# Side-chain replacements in a minibinder for an Hpt domain-containing protein

The target is an Hpt domain-containing protein from Alphaproteobacteria.

Target sequence: MSISPRALERMKELIGGDETVLAEILQSFIDEAEPLAEAVLAAARDGRLDLLGRAAHTIKSSARDFGDAEFAELCAAIEFGSKHGALVDAMESSQLIARGCLTLKEELAAYIGRELNGETT

Starting binder: DEVERELNRVIRRFRRRMDRILFKAMIKHARELLAEGDDAGALAIIDEIYEALEDIEEDEEDDDED

Predicted complex (target, then binder):
Amino acid sequence: MSISPRALERMKELIGGDETVLAEILQSFIDEAEPLAEAVLAAARDGRLDLLGRAAHTIKSSARDFGDAEFAELCAAIEFGSKHGALVDAMESSQLIARGCLTLKEELAAYIGRELNGETT
Amino acid sequence: DEVERELNRVIRRFRRRMDRILFKAMIKHARELLAEGDDAGALAIIDEIYEALEDIEEDEEDDDED
Repeated sequence: MSISPRALERMKELIGGDETVLAEILQSFIDEAEPLAEAVLAAARDGRLDLLGRAAHTIKSSARDFGDAEFAELCAAIEFGSKHGALVDAMESSQLIARGCLTLKEELAAYIGRELNGETT
Repeated sequence: DEVERELNRVIRRFRRRMDRILFKAMIKHARELLAEGDDAGALAIIDEIYEALEDIEEDEEDDDED
């Protein structure tokens, strides 16, 4: 599953239909996706499951905002596992989240190009 | 702890930029709806802002009650 055009259209309605502002909101995640992914991997590498859980919580919120229910569920499961000592492989979990962040970045960038830039080319 | 500080710095930078842009635009839209007499539409936007702010406060509190 991927981002939801319906969720993004709803966000656009909340901000009054301003496509430039919507693009800036999406770009804010795009710009931070790689630092987030790196920080998640570093937390797992350093054995800090508490930090992995915090990062998963934050990323879960963003995935929900963009309508990526499957990525949000992955983040929720990893957050739960981190808090309850039920995480089987913290490094593998961090790699799944990091990859999901980069996939989300690419999907948002494509959405901006297809839906918000219009017919200028 | 450098890992913790770096993670918190990235999260804070991301949340601050995204939330500032989003909340300002939503507030502007809610003000426009009020000017048009669409009180229910404005309230719905205000409720969305409130819920988003609760999520931010949760993160910053760390559930530390000391």

All structures and outcomes here are computed rather than measured, so every verdict on binding is a prediction from a modeled interface.

## Round 1: F14M

F14M ranks better than the starting design and becomes the baseline. In the binder's first helix, F14 lies against target S28, F29, E32 and T58. Methionine keeps F29 and E32, leaves the small polar residues and reaches L36. Its flexible chain may fit this hydrophobic patch better than a rigid ring.

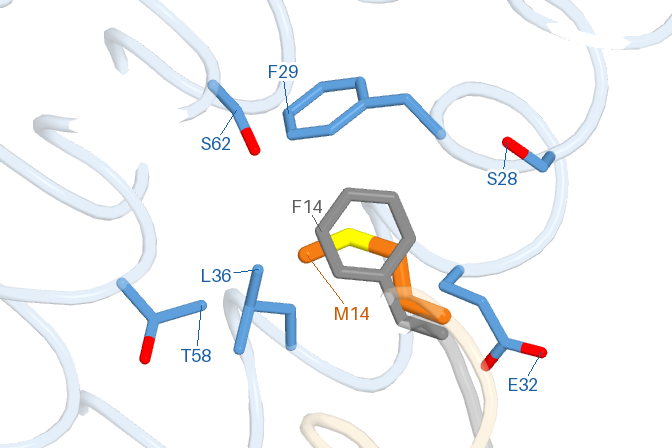
F14M near target F29, E32 and L36, with the old side chain gray, the new one orange and target residues blue. Throughout, dashed lines are the polar contacts of just the one model drawn; a bond that most other predictions lack is treated as absent in the text.

## Round 2: V3K, E4R, I21L

Together, V3K, E4R and I21L rank about level with the baseline, which stays. K3 trades nonpolar contact with target A42 and A43 for a salt bridge to D46. R4 loses glutamate's bridges to target R48 and R54 and sits near R48's like charge, but pairs with D50. L21 still touches target E24 and I25. Gains and losses may cancel.

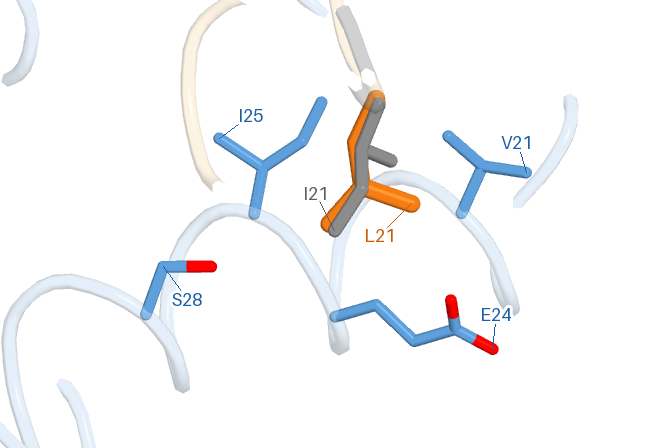
I21L beside target E24 and I25.

## Round 3: D1T, M26F, H29L

The combination D1T, M26F and H29L ranks far worse and is dropped. No reliable pose emerges, so only the old contacts can be read. D1 pairs with target R48, M26 rests on L14, and H29 hydrogen-bonds to the backbone of target E13, L14 and G16. Leucine's side chain cannot make such bonds, though any of these replacements could contribute.

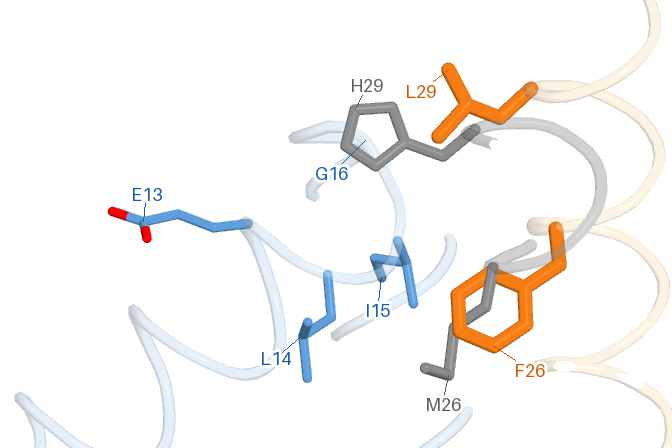
H29L and M26F near target E13, L14, I15 and G16.

## Round 4: V10A, H29I

V10A with H29I is predicted to be severely damaging, so neither is kept. A10 still touches target L36 but loses P35. I29 stays against target I15 and G16 without histidine's hydrogen bonds. Leaving that backbone without a polar partner is a plausible cost, alongside the thinner packing at position 10.

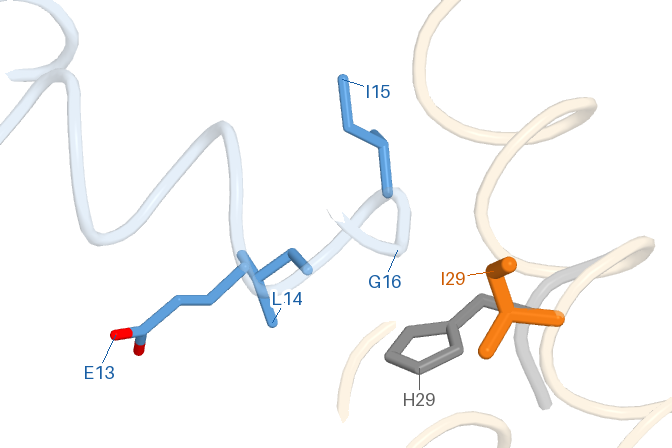
H29I beside target E13, L14, I15 and G16.

## Round 5: L7I, A25Y, I45L

The baseline holds against L7I, A25Y and I45L, which rank worse. I7 retains target A39 and L51 but loses A55, perhaps because isoleucine branches closer to the backbone. Y25 adds target V21 to alanine's contact with I15, although its ring may crowd the site. L45, in the second helix, still touches target L14.

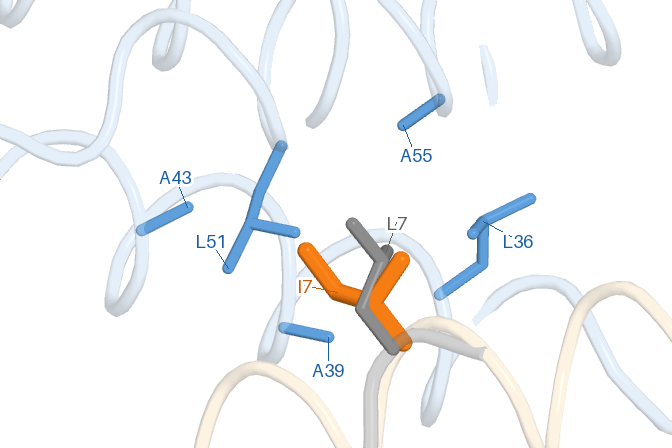
L7I among target A39, L51 and A55.

## Round 6: I21P, H29P

I21P and H29P rank far worse and are discarded. The complex has no dependable pose. Proline lacks a backbone NH and tends to disrupt helices, so these replacements probably distort the first helix, where I21 meets target E24 and I25 and H29 bonds to the target backbone.

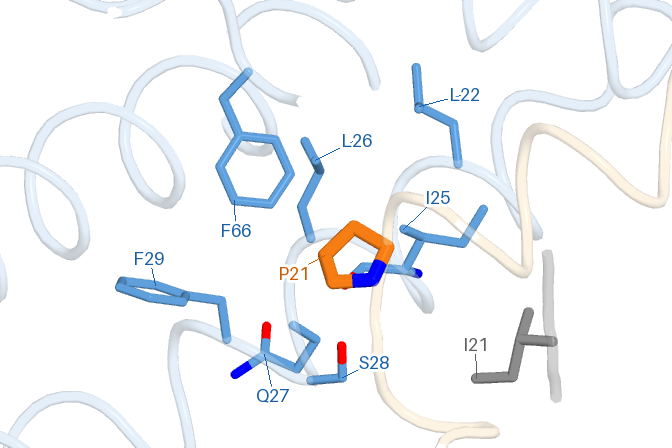
I21P near target I25 and S28, with the variant laid onto the earlier design's pose.

## Round 7: D63N

D63N is predicted to be tolerated, with no gain, and the baseline is unchanged. Neither residue makes lasting target contact from the binder's acidic tail, which may explain why removing this charge matters little.

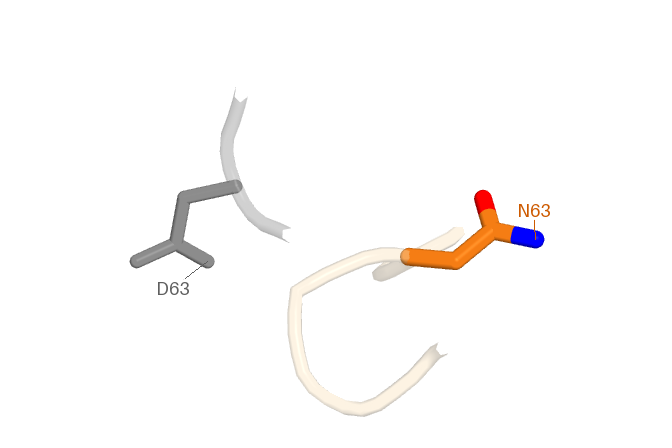
D63N, with the old binder laid onto the new pose and no target residue close enough to draw.

## Round 8: V3F, E4I, R13V

With V3F, E4I and R13V, the design ranks worse and is set aside. F3 loses valine's hold on target A42 and A43. I4 touches target A42, D46 and L51 but cannot bridge to R48 or R54, while V13 gives up the salt bridge to target E32. Nonpolar side chains appear to be poor substitutes for these charge pairs, though their effects are not separated.

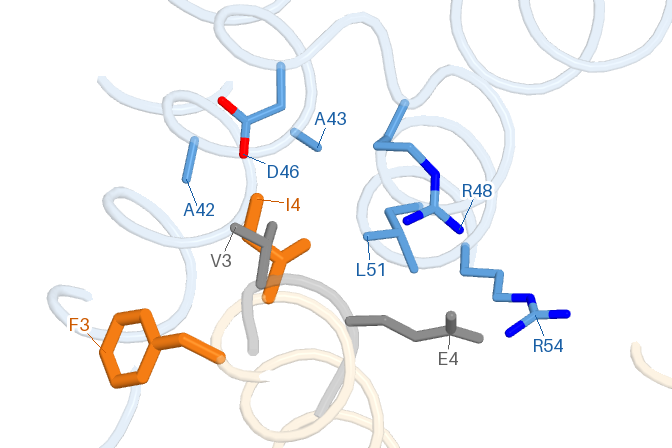
E4I and V3F near target A42, A43, R48, L51 and R54.

## Round 9: I11N

On its own, I11N ranks worse, so isoleucine stays. I11 lies against target R54 and T58, whereas asparagine touches only T58. Polar residues also offer carbon surfaces, which a hydrophobic side chain probably covers better than an amide.

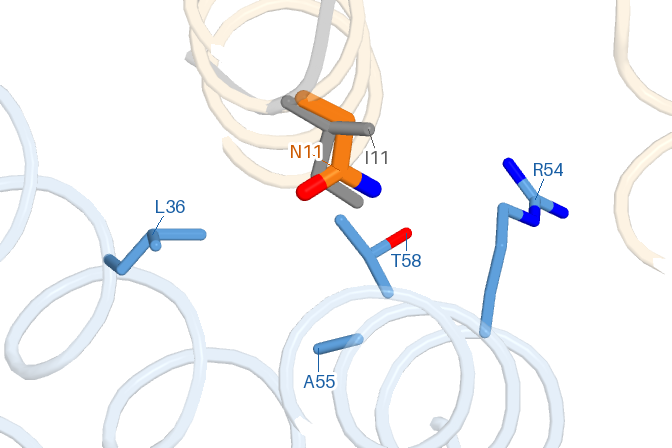
I11N beside target R54 and T58.

## Round 10: V10I, H29N, D59A

V10I, H29N and D59A leave the ranking essentially unchanged and are not adopted. I10 keeps target P35 and L36, and A59 settles against target H57, while binder E48 loses its bridge to target R10. N29 preserves hydrogen bonds to the backbone of target E13 and L14, suggesting that an amide can do much of histidine's job.

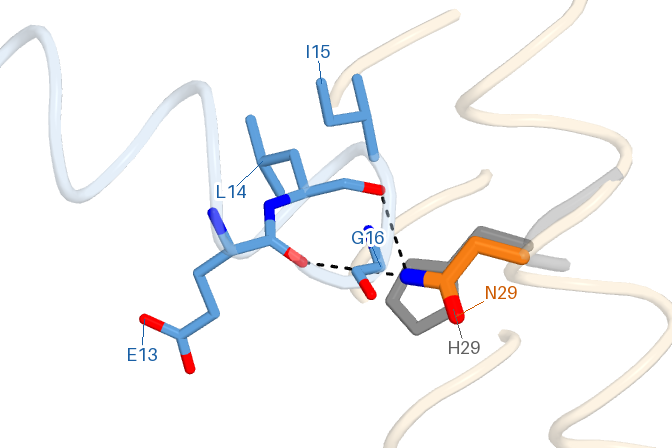
H29N beside target E13, L14, I15 and G16.

## Round 11: L7V, A25V

The pair L7V and A25V ranks far worse and is not carried forward. V7 loses target A55, while V25 touches target V21 as well as I15. Binder E4 also loses its bridge to target R54. As in round 5, a β-branched residue at 7 accompanies a larger one at 25, so lost reach and crowding both remain possible causes.

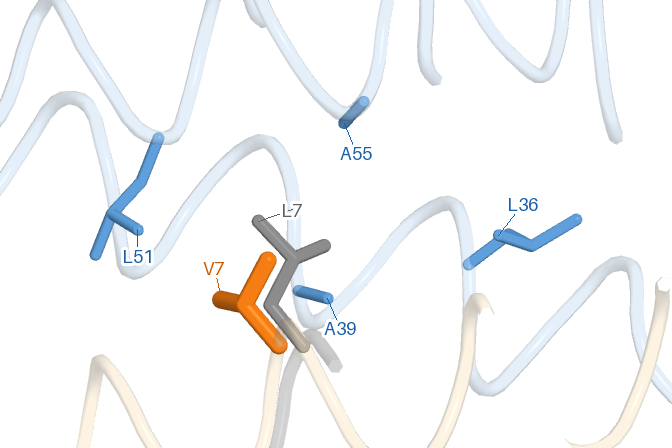
L7V among target A39, L51 and A55.

## Round 12: V10I

Alone, V10I is predicted to be tolerated but no better, so the baseline keeps valine. Isoleucine adds target E32 to the contacts with P35 and L36. There seems to be room for the extra carbon, but little reward.

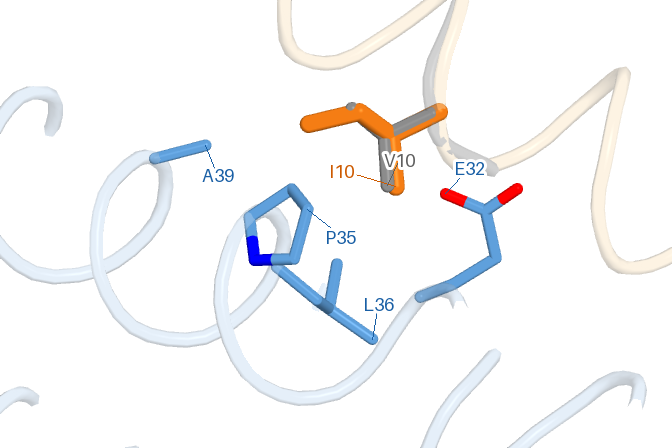
V10I beside target E32, P35 and L36.

## Round 13: R15K, A25G, H29N

R15K, A25G and H29N rank better together, and all enter the baseline. K15 keeps target T58 but loses arginine's bridge to D65. G25 only grazes target I15 and V21, and N29 bonds to the backbone of target E13 and L14, though no longer G16. These reduced contacts do not explain the gain. Smaller residues might let the helix sit more comfortably, but no single replacement can be credited.

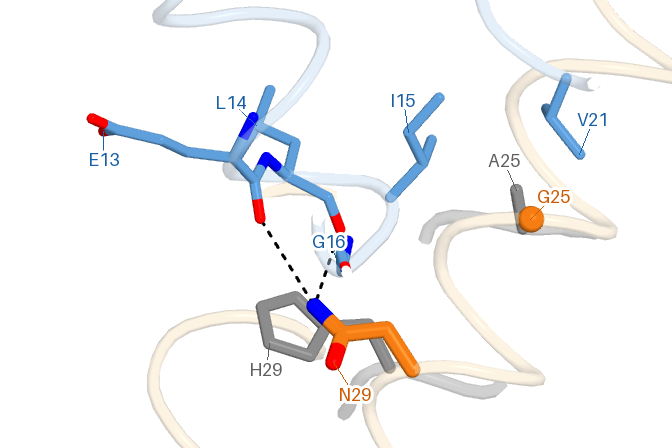
H29N and A25G near target E13, L14, I15, G16 and V21.

## Round 14: V10I, M18F

Adding V10I and M18F is predicted to be advantageous, giving a new baseline. I10 again reaches target E32. Position 18 shifts from target S28, F29 and F66 to I25, D65 and F66, placing a ring against aliphatic and aromatic neighbors. Since V10I was neutral on the earlier baseline, M18F is the likelier source of the gain.

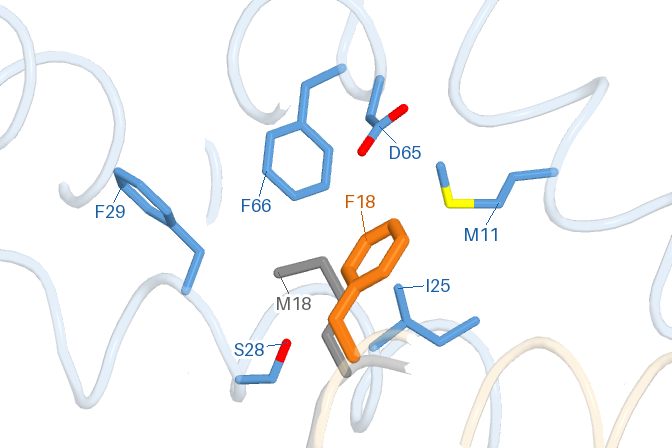
M18F among target I25, S28, F29, D65 and F66.

## Round 15: F18L

F18L ranks worse, and phenylalanine remains. Leucine keeps target I25 but loses D65 and F66. Hydrophobicity alone seems insufficient here: both methionine and phenylalanine reach target F66, while leucine falls short.

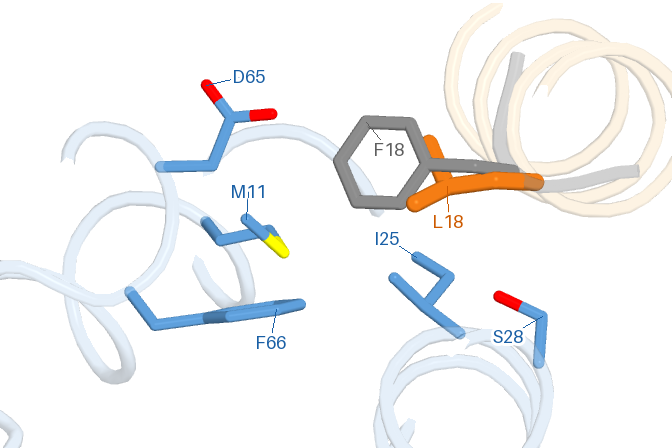
F18L near target I25, D65 and F66.

## Round 16: M14V, N29L

Combining M14V and N29L is predicted to be severely damaging, and the baseline stands. V14 touches only target E32, losing F29 and L36. L29 lies against target L14, I15 and G16 but forfeits the backbone hydrogen bond to L14. Either loss could account for the drop.

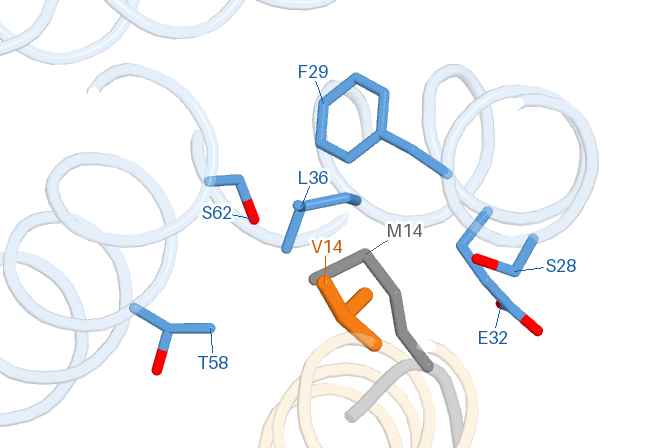
M14V near target F29, E32 and L36.

## Round 17: K28R

K28R ranks about the same and is not retained. Lysine scarcely reaches target D18, while arginine forms a salt bridge with it. Competition from water may leave this charge pair with little net benefit.

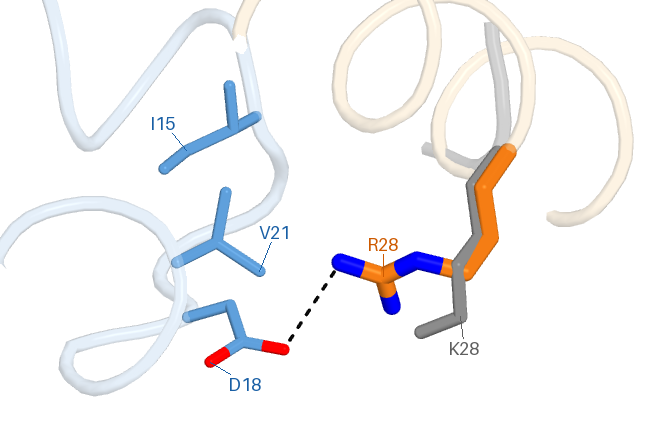
K28R beside target D18.

## The resulting design

The best design is the round 14 baseline, carrying V10I, F14M, R15K, M18F, A25G and H29N. It ranks far better than the start, with a confidently predicted interface.

Final binder: DEVERELNRIIRRMKRRFDRILFKGMIKNARELLAEGDDAGALAIIDEIYEALEDIEEDEEDDDED

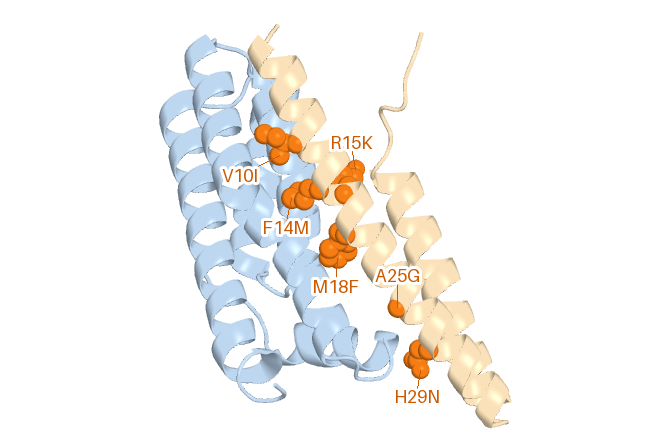
The final complex, with the target pale blue, the binder pale orange and side chains that differ from the start shown as orange spheres.

## What this target wants from a binder

The predictions favor a helix with a well-fitted hydrophobic face. Its clearest preferences are flexible methionine at 14 against target F29 and L36, phenylalanine at 18 against target I25 and F66, and isoleucine at 11 against target R54 and T58. Leucine at 7 spans target A39, L51 and A55, while position 10 accepts valine or isoleucine.

Near target L14, I15 and G16, the favored designs have glycine or alanine at 25 and a hydrogen-bonding asparagine or histidine at 29. Binder E4, R13, R17 and E48 complement target R48, E32, D31 and R10 respectively, although adding a salt bridge need not improve the ranking.

The predictions disfavor asparagine at 11 and leucine at 18. On evidence from combined replacements, they also argue against nonpolar residues at 29, larger ones at 25, β-branched ones at 7 or 14, and proline in the binding helix.